# Substitutions in a nanobody against the phenol 2-monooxygenase P0 subunit

The target was the phenol 2-monooxygenase P0 subunit from Burkholderiales.

Target sequence: MISPSATTGDALPDVDVTRKFVSRVERHDDGLVSFEFAIGWPELSVDLLLPEPAFMAFCDRHQVTRLEN

Starting nanobody, numbered sequentially: EVQLVESGGGLVQPGGSLRLSCAASGSIGRVLIAAWYRQAPGKGRELVAGITSSGRTKYADSVKGRFTISRDNAKNTLYLQMNSLRPEDTAVYYCAFVFFDLGTYDLTDYWGQGTLVTVSS

Predicted complex (target, then binder):
Amino acid sequence: MISPSATTGDALPDVDVTRKFVSRVERHDDGLVSFEFAIGWPELSVDLLLPEPAFMAFCDRHQVTRLEN
Amino acid sequence: EVQLVESGGGLVQPGGSLRLSCAASGSIGRVLIAAWYRQAPGKGRELVAGITSSGRTKYADSVKGRFTISRDNAKNTLYLQMNSLRPEDTAVYYCAFVFFDLGTYDLTDYWGQGTLVTVSS
């Protein structure tokens, strides 16, 4: 198992080290949504592009924290 | 199925250096974010360093200037070069990779089993 929190009884991560962030959400004319995605530190981000239904499902499934912008 | 295997831990004197490796087995898609975490006995897990697919890096303040994260895409391997080690760096170090699958539009994250680093005279 890769995630030790599910099987080992480990303490919760300090300072949201596994929290997922979404920011800079932009919807485009072709039905795609661009955004930044990060884990742990909001500054450690990558750009992603998804069709809008997939973006909505992605955000819900991962319980992302939406950052301003 | 991806498994991550850390190596390079061990016992080292204060001021010494170690290089941790985290090799991914199997076919790994596009890695978006890779990171090193650590957990000292009796403490919570701490995010130490991270690197993105674009090469962006970030470090915990406690390790800046001493640790360097890097990635070799050809070998699917993540590294942590640890210099000027201190007793407070003693911990089990874990690597983590976050993948994005274009076929499913979803993330999968994998964690290693950990490698122990002990800094003691």
């Amino acid at each position: 198992m890769i995630s030790p929190s599910a099987t080992t009884g480990d303490a919760l991560p300090d300072v949201d080290v596994t929290r997922k962030f979404v920011s800079r959400v932009e919807r485009h004319d072709d039905g795609l949504v661009s955004f930044e995605f990060a884990i742990g530190w909001p500054e450690l981000s990558v750009d992603l592009l998804l069709p809008e239904p997939a973006f909505m499902a992605f955000c819900d499934r991962h319980q992302v924290t939406r950052l301003e912008n | 199925e991806v498994q991550l295997v850390e190596s390079g831990g061990g016992l080292v004197q204060p001021g010494g250096s170690l290089r941790l490796s985290c090799a991914a087995s199997g076919s790994i898609g596009r890695v978006l974010i890779a990171a090193w975490y650590r957990q000292a006995p009796g403490k919570g897990r701490e995010l130490v360093a991270g690197i993105t697919s674009s090469g962006r890096t970030k470090y915990a303040d406690s390790v800046k200037g001493r640790f360097t994260i890097s990635r070799d895409n050809a070998k699917n391997t993540l590294y942590l070069q640890m210099n000027s080690l201190r007793p407070e760096d003693t911990a089990v170090y874990y690597c983590a990779f976050v993948f994005f699958d274009l076929g499913t539009y979803d993330l999968t994250d994998y964690w290693g089993q950990g490698t122990l680093v002990t800094v003691s005279s």

All structures and binding outcomes here were predicted by a computer model, not measured.

## Step 1: p.Asp101Asn and p.Thr108Asp

Neither Asp101 nor Thr108, in the binder's CDR3, had a steady contact with the target. With p.Asp101Asn and p.Thr108Asp, affinity was predicted to rise, and both were carried forward.

The new residues made no steady contact either, although binder Ile33 gained packing against target Ile39. The pair moved a negative charge along the loop, but the contacts did not explain the benefit.

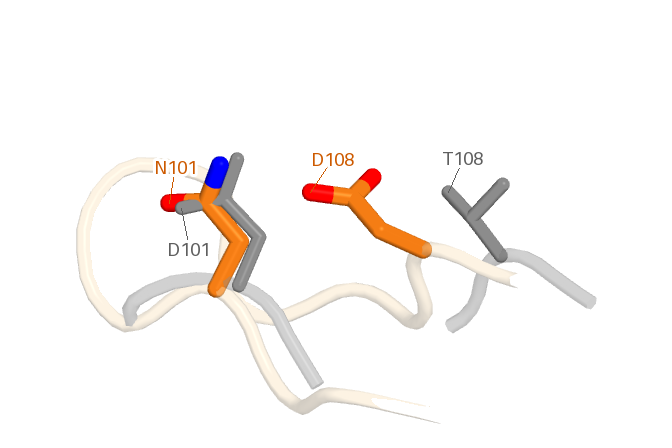
The binder's p.Asp101Asn and p.Thr108Asp, with old side chains gray and new ones orange; target residues, blue in close-ups, were too distant to draw. Here and below, any dashes link polar atoms that lie close in one sampled model; a bond that most other predictions lack is treated as absent in the text.

## Step 2: p.Gly50Asp and p.Tyr59Asn

In CDR2, Gly50 grazed target Trp41 and Leu44, and Tyr59 only brushed that tryptophan. The binder bearing p.Gly50Asp and p.Tyr59Asn was predicted to perform like the best design so far, and was not kept.

Asp50 packed against both target residues, while Asn59 stayed peripheral. There seemed to be room for a small side chain at position 50, with no evident reward.

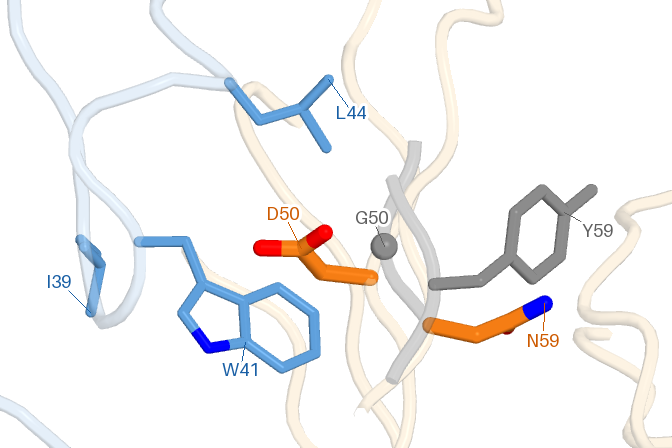
The binder's p.Gly50Asp and p.Tyr59Asn, with target Ile39, Trp41 and Leu44.

## Step 3: p.Tyr105Ile and p.Asp106Trp

CDR3's Tyr105 lay against target Leu50, Pro51 and Ala54, its backbone hydrogen-bonded to Arg61. Binder Asp106 formed a salt bridge with that arginine and a hydrogen bond with target His62. With p.Tyr105Ile and p.Asp106Trp, the modelled association deteriorated, and the pair was dropped.

Ile105 had no steady contact, and Trp106 merely rested on Arg61. Losing either the polar bonds to the target helix or the tyrosine's packing could have been responsible.

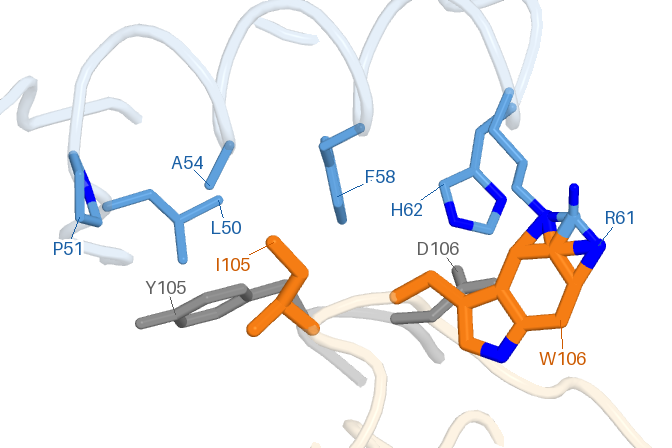
The binder's p.Tyr105Ile and p.Asp106Trp, with target Leu50, Pro51, Ala54, Arg61 and His62.

## Step 4: p.Thr57Pro and p.Leu107Met

Thr57 in CDR2 skimmed target Leu44, while Leu107 in CDR3 sat among target Lys20, Phe37, Phe58 and His62. Relative to the best design so far, p.Thr57Pro with p.Leu107Met lowered predicted affinity, so neither stayed.

Pro57 had no steady partner, and Met107 traded target His62 for Ile39. Proline may have strained the backbone, or the flexible methionine may have fitted less well.

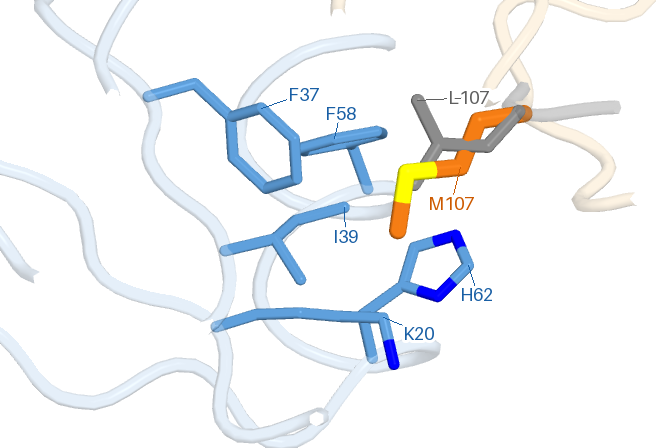
The binder's p.Leu107Met among target Lys20, Phe37, Ile39, Phe58 and His62.

## Step 5: p.Ser53Tyr

Ser53 in CDR2 made only glancing contact with target Val46. The binder was modified through p.Ser53Tyr, and its computed affinity fell, so serine remained.

Tyr53 found no steady partner, and binder Ile33 lost its packing against target Leu44. The bulky ring probably disturbed the surrounding fit without adding anything.

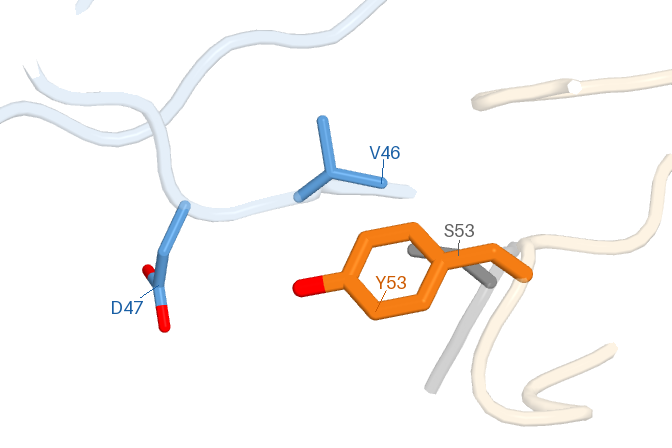
The binder's p.Ser53Tyr near target Val46 and Asp47.

## Step 6: p.Asp106Glu

Binder Asp106 held target Arg61 and His62 through its salt bridge and hydrogen bond. When the binder carried p.Asp106Glu, its affinity was predicted to fall, and aspartate was retained.

Glu106 still leaned on Arg61 but made neither polar bond. Charge alone was apparently insufficient: one extra methylene probably put the carboxylate out of position.

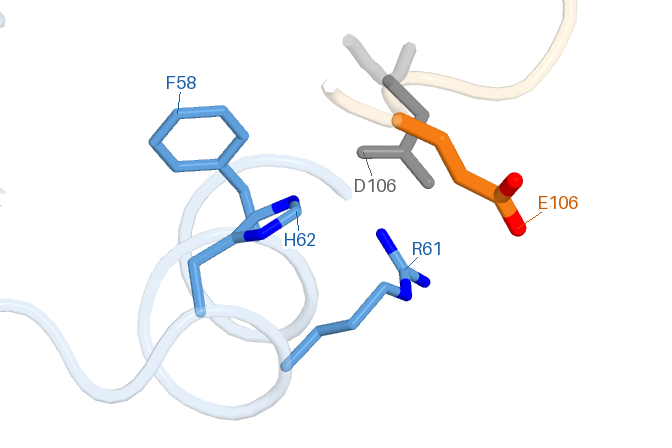
The binder's p.Asp106Glu beside target Phe58, Arg61 and His62.

## Step 7: p.Lys58Tyr

Lys58 in CDR2 lay along target Trp41 and Glu43. In the prediction, the binder bearing p.Lys58Tyr matched the best design so far without replacing it.

Tyr58 packed against the same two residues. This suggested that the position mainly supplied packing surface and did not require a positive charge.

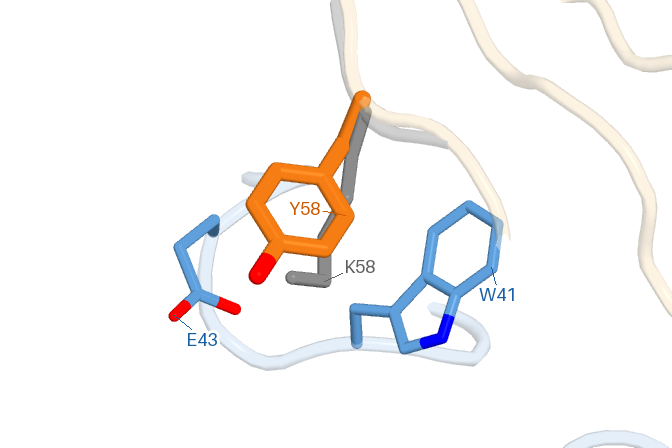
The binder's p.Lys58Tyr by target Trp41 and Glu43, with the old binder laid onto the new pose.

## Step 8: p.Gly50Tyr and p.Asp106Val

Binder Gly50 lightly touched target Trp41 and Leu44, and binder Asp106 bonded to target Arg61 and His62. With p.Gly50Tyr and p.Asp106Val, the predicted association deteriorated sharply, and both were discarded.

The model could not place this binder reliably, leaving no contacts to interpret. Valine could not have kept the salt bridge, and tyrosine may have crowded a space left by glycine.

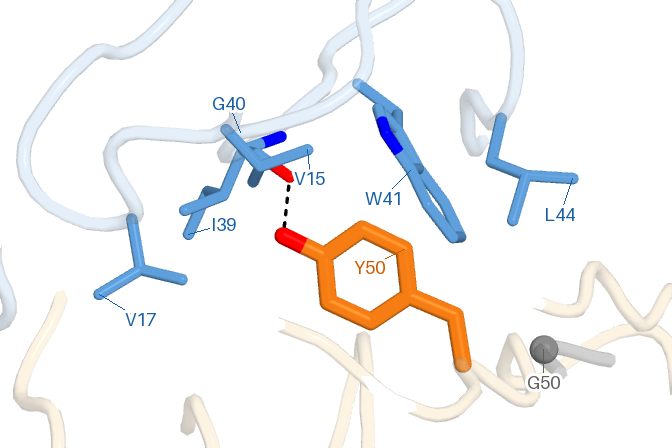
The binder's p.Gly50Tyr, with target Val17, Ile39, Trp41 and Leu44.

## Step 9: p.Arg56Leu and p.Leu107Phe

Arg56 in CDR2 hydrogen-bonded to target Ser45, and binder Leu107 contacted target Lys20, Phe37, Phe58 and His62. Against the best design so far, p.Arg56Leu with p.Leu107Phe reduced modelled affinity and was set aside.

Leu56 only grazed the target's Glu43 to Ser45 loop, and Phe107 kept all the leucine's partners except Lys20. The missing hydrogen bond and the larger ring were both plausible causes.

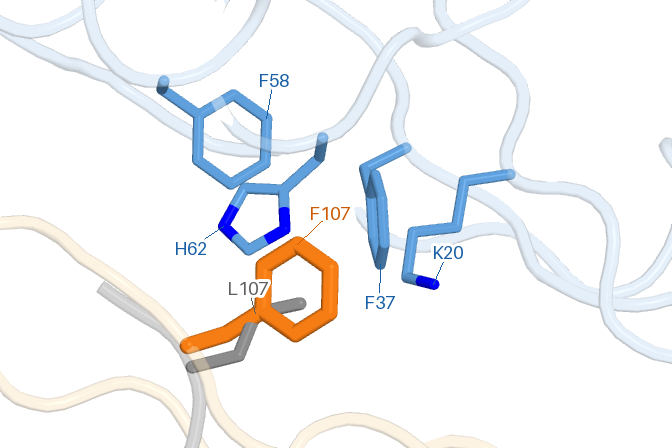
The binder's p.Leu107Phe among target Lys20, Phe37, Phe58 and His62.

## Step 10: p.Tyr105Ala

Binder Tyr105 covered target Leu50, Pro51 and Ala54. It was trimmed through p.Tyr105Ala, and expected affinity fell, so the substitution was dropped.

Ala105 kept the backbone hydrogen bond to target Arg61 but lost the packing. A methyl group was probably too short to reach this patch.

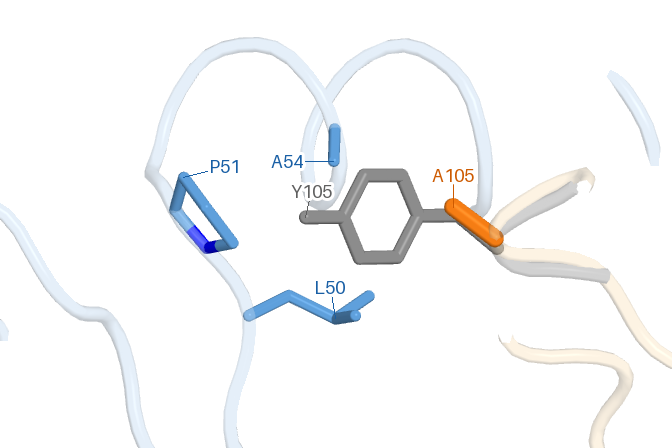
The binder's p.Tyr105Ala opposite target Leu50, Pro51 and Ala54.

## Step 11: p.Val98Thr and p.Tyr105Gln

In CDR3, Val98 rested on target Ile39, and Tyr105 on target Leu50, Pro51 and Ala54. Once the binder carried p.Val98Thr and p.Tyr105Gln, its predicted affinity rose, making this the best design so far.

Thr98 still met Ile39, whereas Gln105 only brushed the tyrosine's former partners. Binder Ile33 gained target Phe37 and Ala38 while losing Leu44, and framework Tyr37 reached target Thr18. The binder may have settled better against the target strand, though neither substitution was tested alone.

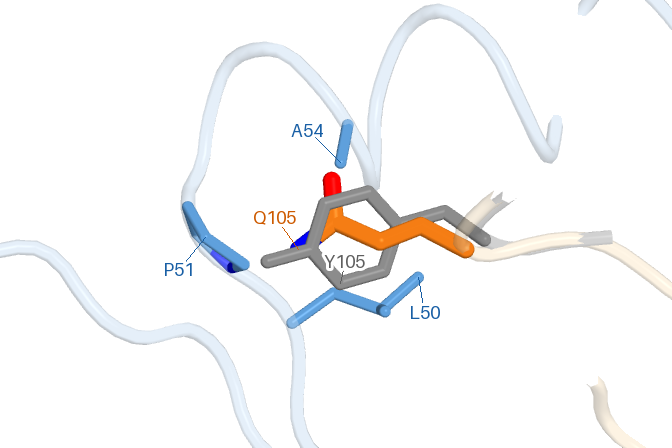
The binder's p.Tyr105Gln opposite target Leu50, Pro51 and Ala54.

## Step 12: p.Thr98Val and p.Asp109Ser

Binder Thr98 packed against target Ile39, and CDR3's Asp109 just reached target Lys20. The binder bearing p.Thr98Val and p.Asp109Ser was predicted to underperform the best design so far, and was not kept.

Val98 retained Ile39, Ser109 had no steady contact, and framework Tyr37 and Trp111 both left target Thr18. The threonine's hydroxyl or the aspartate's attraction to Lys20 may have supported that seating.

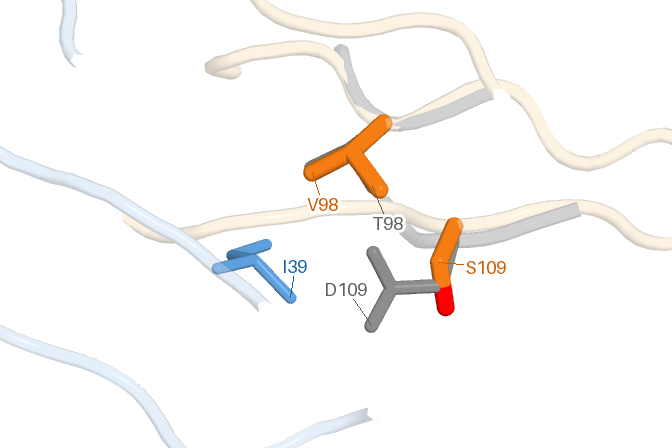
The binder's p.Thr98Val and p.Asp109Ser with target Ile39, the old binder laid onto the new pose.

## Step 13: p.Gln105Asp

Binder Gln105 skimmed target Leu50, Pro51 and Ala54. With p.Gln105Asp, the modelled association seemed to hold, and glutamine stayed.

Asp105 packed against Leu50. The position appeared to tolerate either polar side chain, perhaps because it remained partly exposed to water.

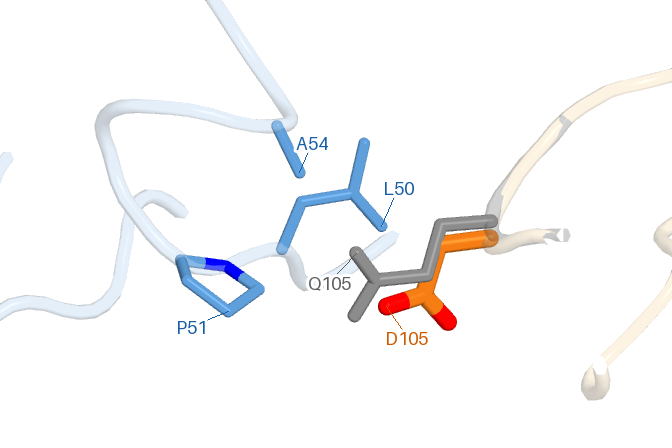
The binder's p.Gln105Asp near target Leu50, Pro51 and Ala54.

## Step 14: p.Ser53Val and p.Leu107His

Binder Ser53 grazed target Val46, while binder Leu107 nestled against target Lys20, Phe37, Phe58 and His62. Compared with the best design so far, p.Ser53Val with p.Leu107His lowered predicted affinity greatly and was rejected.

Val53 remained marginal, and binder Leu32 lost target Val46. His107 hydrogen-bonded to Lys20 but lost Phe37. Burying a polar ring in this aromatic site may have been costly, although the valine could also have contributed.

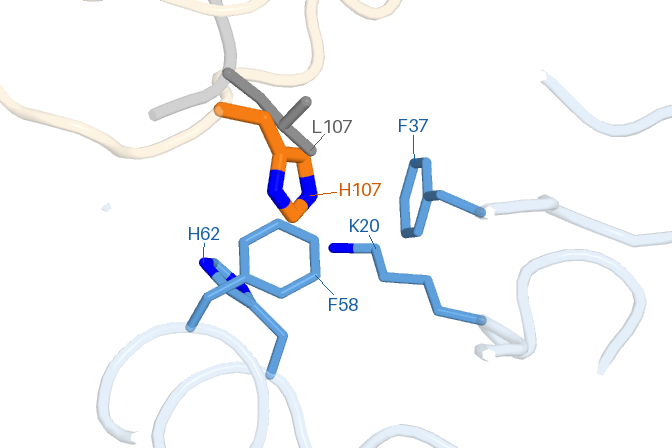
The binder's p.Leu107His among target Lys20, Phe37, Phe58 and His62.

## Step 15: p.Leu32Phe and p.Asp109Tyr

Leu32 in CDR1 sat on target Val46 and Leu48, and binder Asp109 brushed target Lys20. The binder was altered through p.Leu32Phe and p.Asp109Tyr, and its computed affinity held steady; neither was adopted.

Phe32 kept only a light touch on Val46. Tyr109 packed against target Lys20 and His62, hydrogen-bonding to the latter. A gain in one loop may have offset a loss in the other.

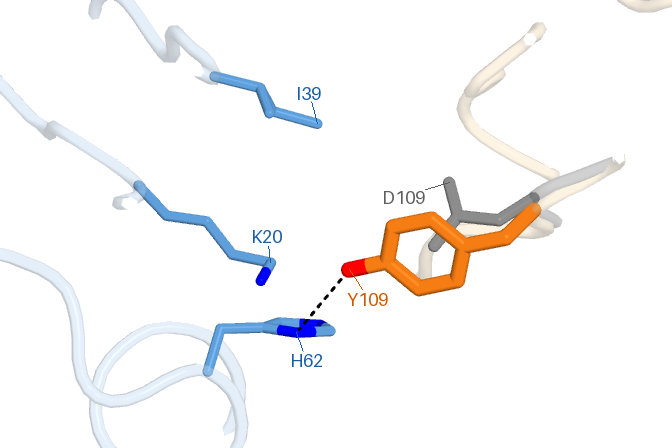
The binder's p.Asp109Tyr by target Lys20, Ile39 and His62, with the old binder laid onto the new pose.

## Step 16: p.Leu107Ala

Binder Leu107 occupied the space between target Lys20, Phe37, Phe58 and His62. With the binder carrying p.Leu107Ala, affinity was predicted to rise, and the substitution was kept.

Ala107 packed only against Phe58, so added contact could not explain the gain. Leucine may have been too bulky for the loop to sit comfortably, consistent with the setbacks for pairs containing methionine, phenylalanine or histidine here.

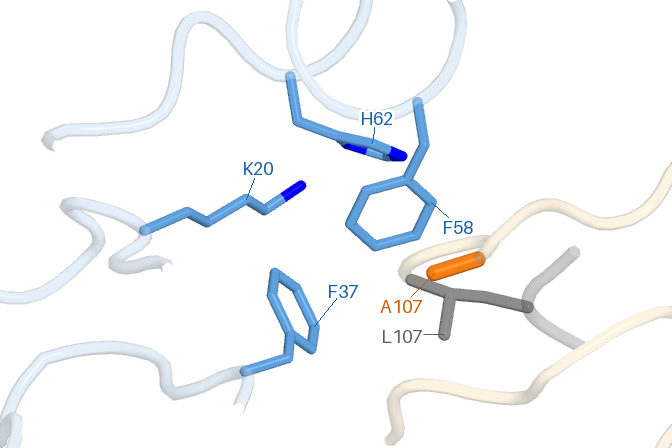
The binder's p.Leu107Ala among target Lys20, Phe37, Phe58 and His62.

## Step 17: p.Arg56Gln and p.Ala107Gly

Binder Arg56 now hydrogen-bonded to the backbone of target Glu43 and Ser45, and binder Ala107 touched target Phe58. The binder bearing p.Arg56Gln and p.Ala107Gly fell far short of the best design so far in predicted binding, and was discarded.

Gln56 kept the Glu43 bond and packed against target Leu44, but lost Ser45. Gly107 scarcely met the target helix, and binder Asp106 lost target His62. Glycine may have loosened CDR3, but its effect could not be separated from the glutamine's.

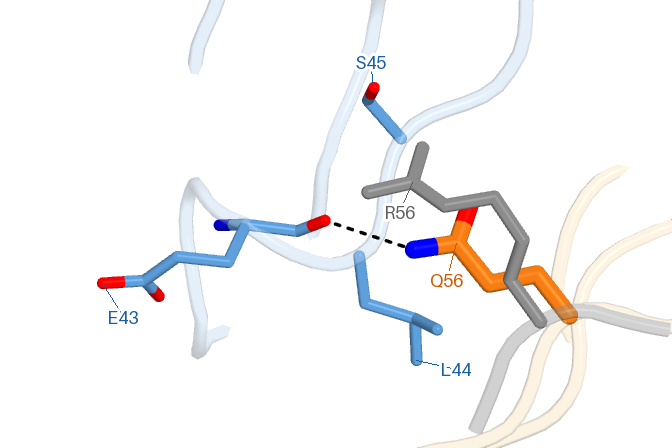
The binder's p.Arg56Gln beside target Glu43, Leu44 and Ser45.

## Step 18: p.Thr98Ile

Binder Thr98 lay against target Ile39. With the best design so far as the baseline, p.Thr98Ile lowered predicted affinity steeply, and threonine remained.

Ile98 still contacted Ile39, while binder Tyr37 lost target Thr18. That modest change hardly explained so large a drop; the bigger, nonpolar side chain may have crowded a tight site.

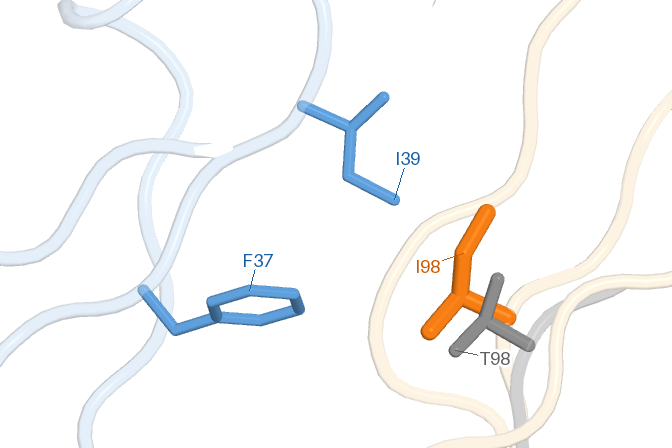
The binder's p.Thr98Ile beside target Phe37 and Ile39.

## The best design and what the target favored

The best design overall came from step 16 and was predicted to bind far better than the starting nanobody. It carried p.Val98Thr, p.Asp101Asn, p.Tyr105Gln, p.Leu107Ala and p.Thr108Asp.

Final sequence: EVQLVESGGGLVQPGGSLRLSCAASGSIGRVLIAAWYRQAPGKGRELVAGITSSGRTKYADSVKGRFTISRDNAKNTLYLQMNSLRPEDTAVYYCAFTFFNLGTQDADDYWGQGTLVTVSS

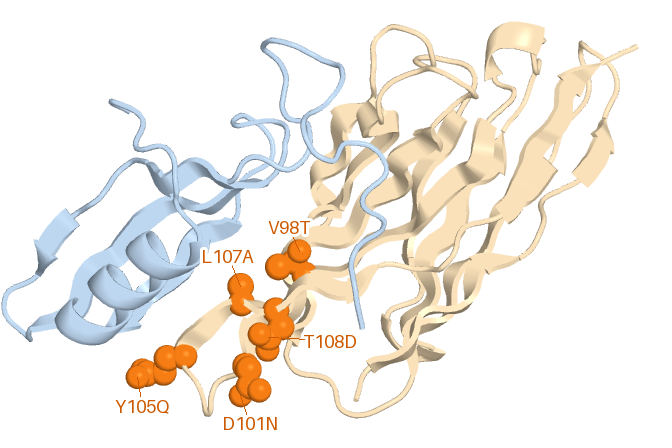
The whole final complex, with the target pale blue, the binder pale orange and side chains that differ from the start as orange spheres.

The predictions favored a binder that covered the target's hydrophobic strands. Binder Leu32, Ile33, Thr52 and Phe100 together covered target Ala38, Ile39, Val46, Leu48 and Leu50, while framework Tyr37, Leu47 and Trp111 met the target loops around Val17, Thr18 and Trp41. Polar links came from binder Arg56 to the backbone of target Glu43 and Ser45, and from binder Asp109 to target Lys20.

The clearest predicted preferences lay in CDR3: threonine at 98 against target Ile39, aspartate at 106 for target Arg61 and His62, and alanine at 107 against target Phe58. Binder position 105 accepted glutamine or aspartate, and 58 accepted lysine or tyrosine.

The predictions argued against tyrosine at binder position 53, isoleucine at 98, trimming tyrosine to alanine at 105, and even the conservative glutamate at 106. Less certainly, since the evidence came from paired substitutions, they also disfavored replacing binder Arg56 or putting a ring or glycine at 107.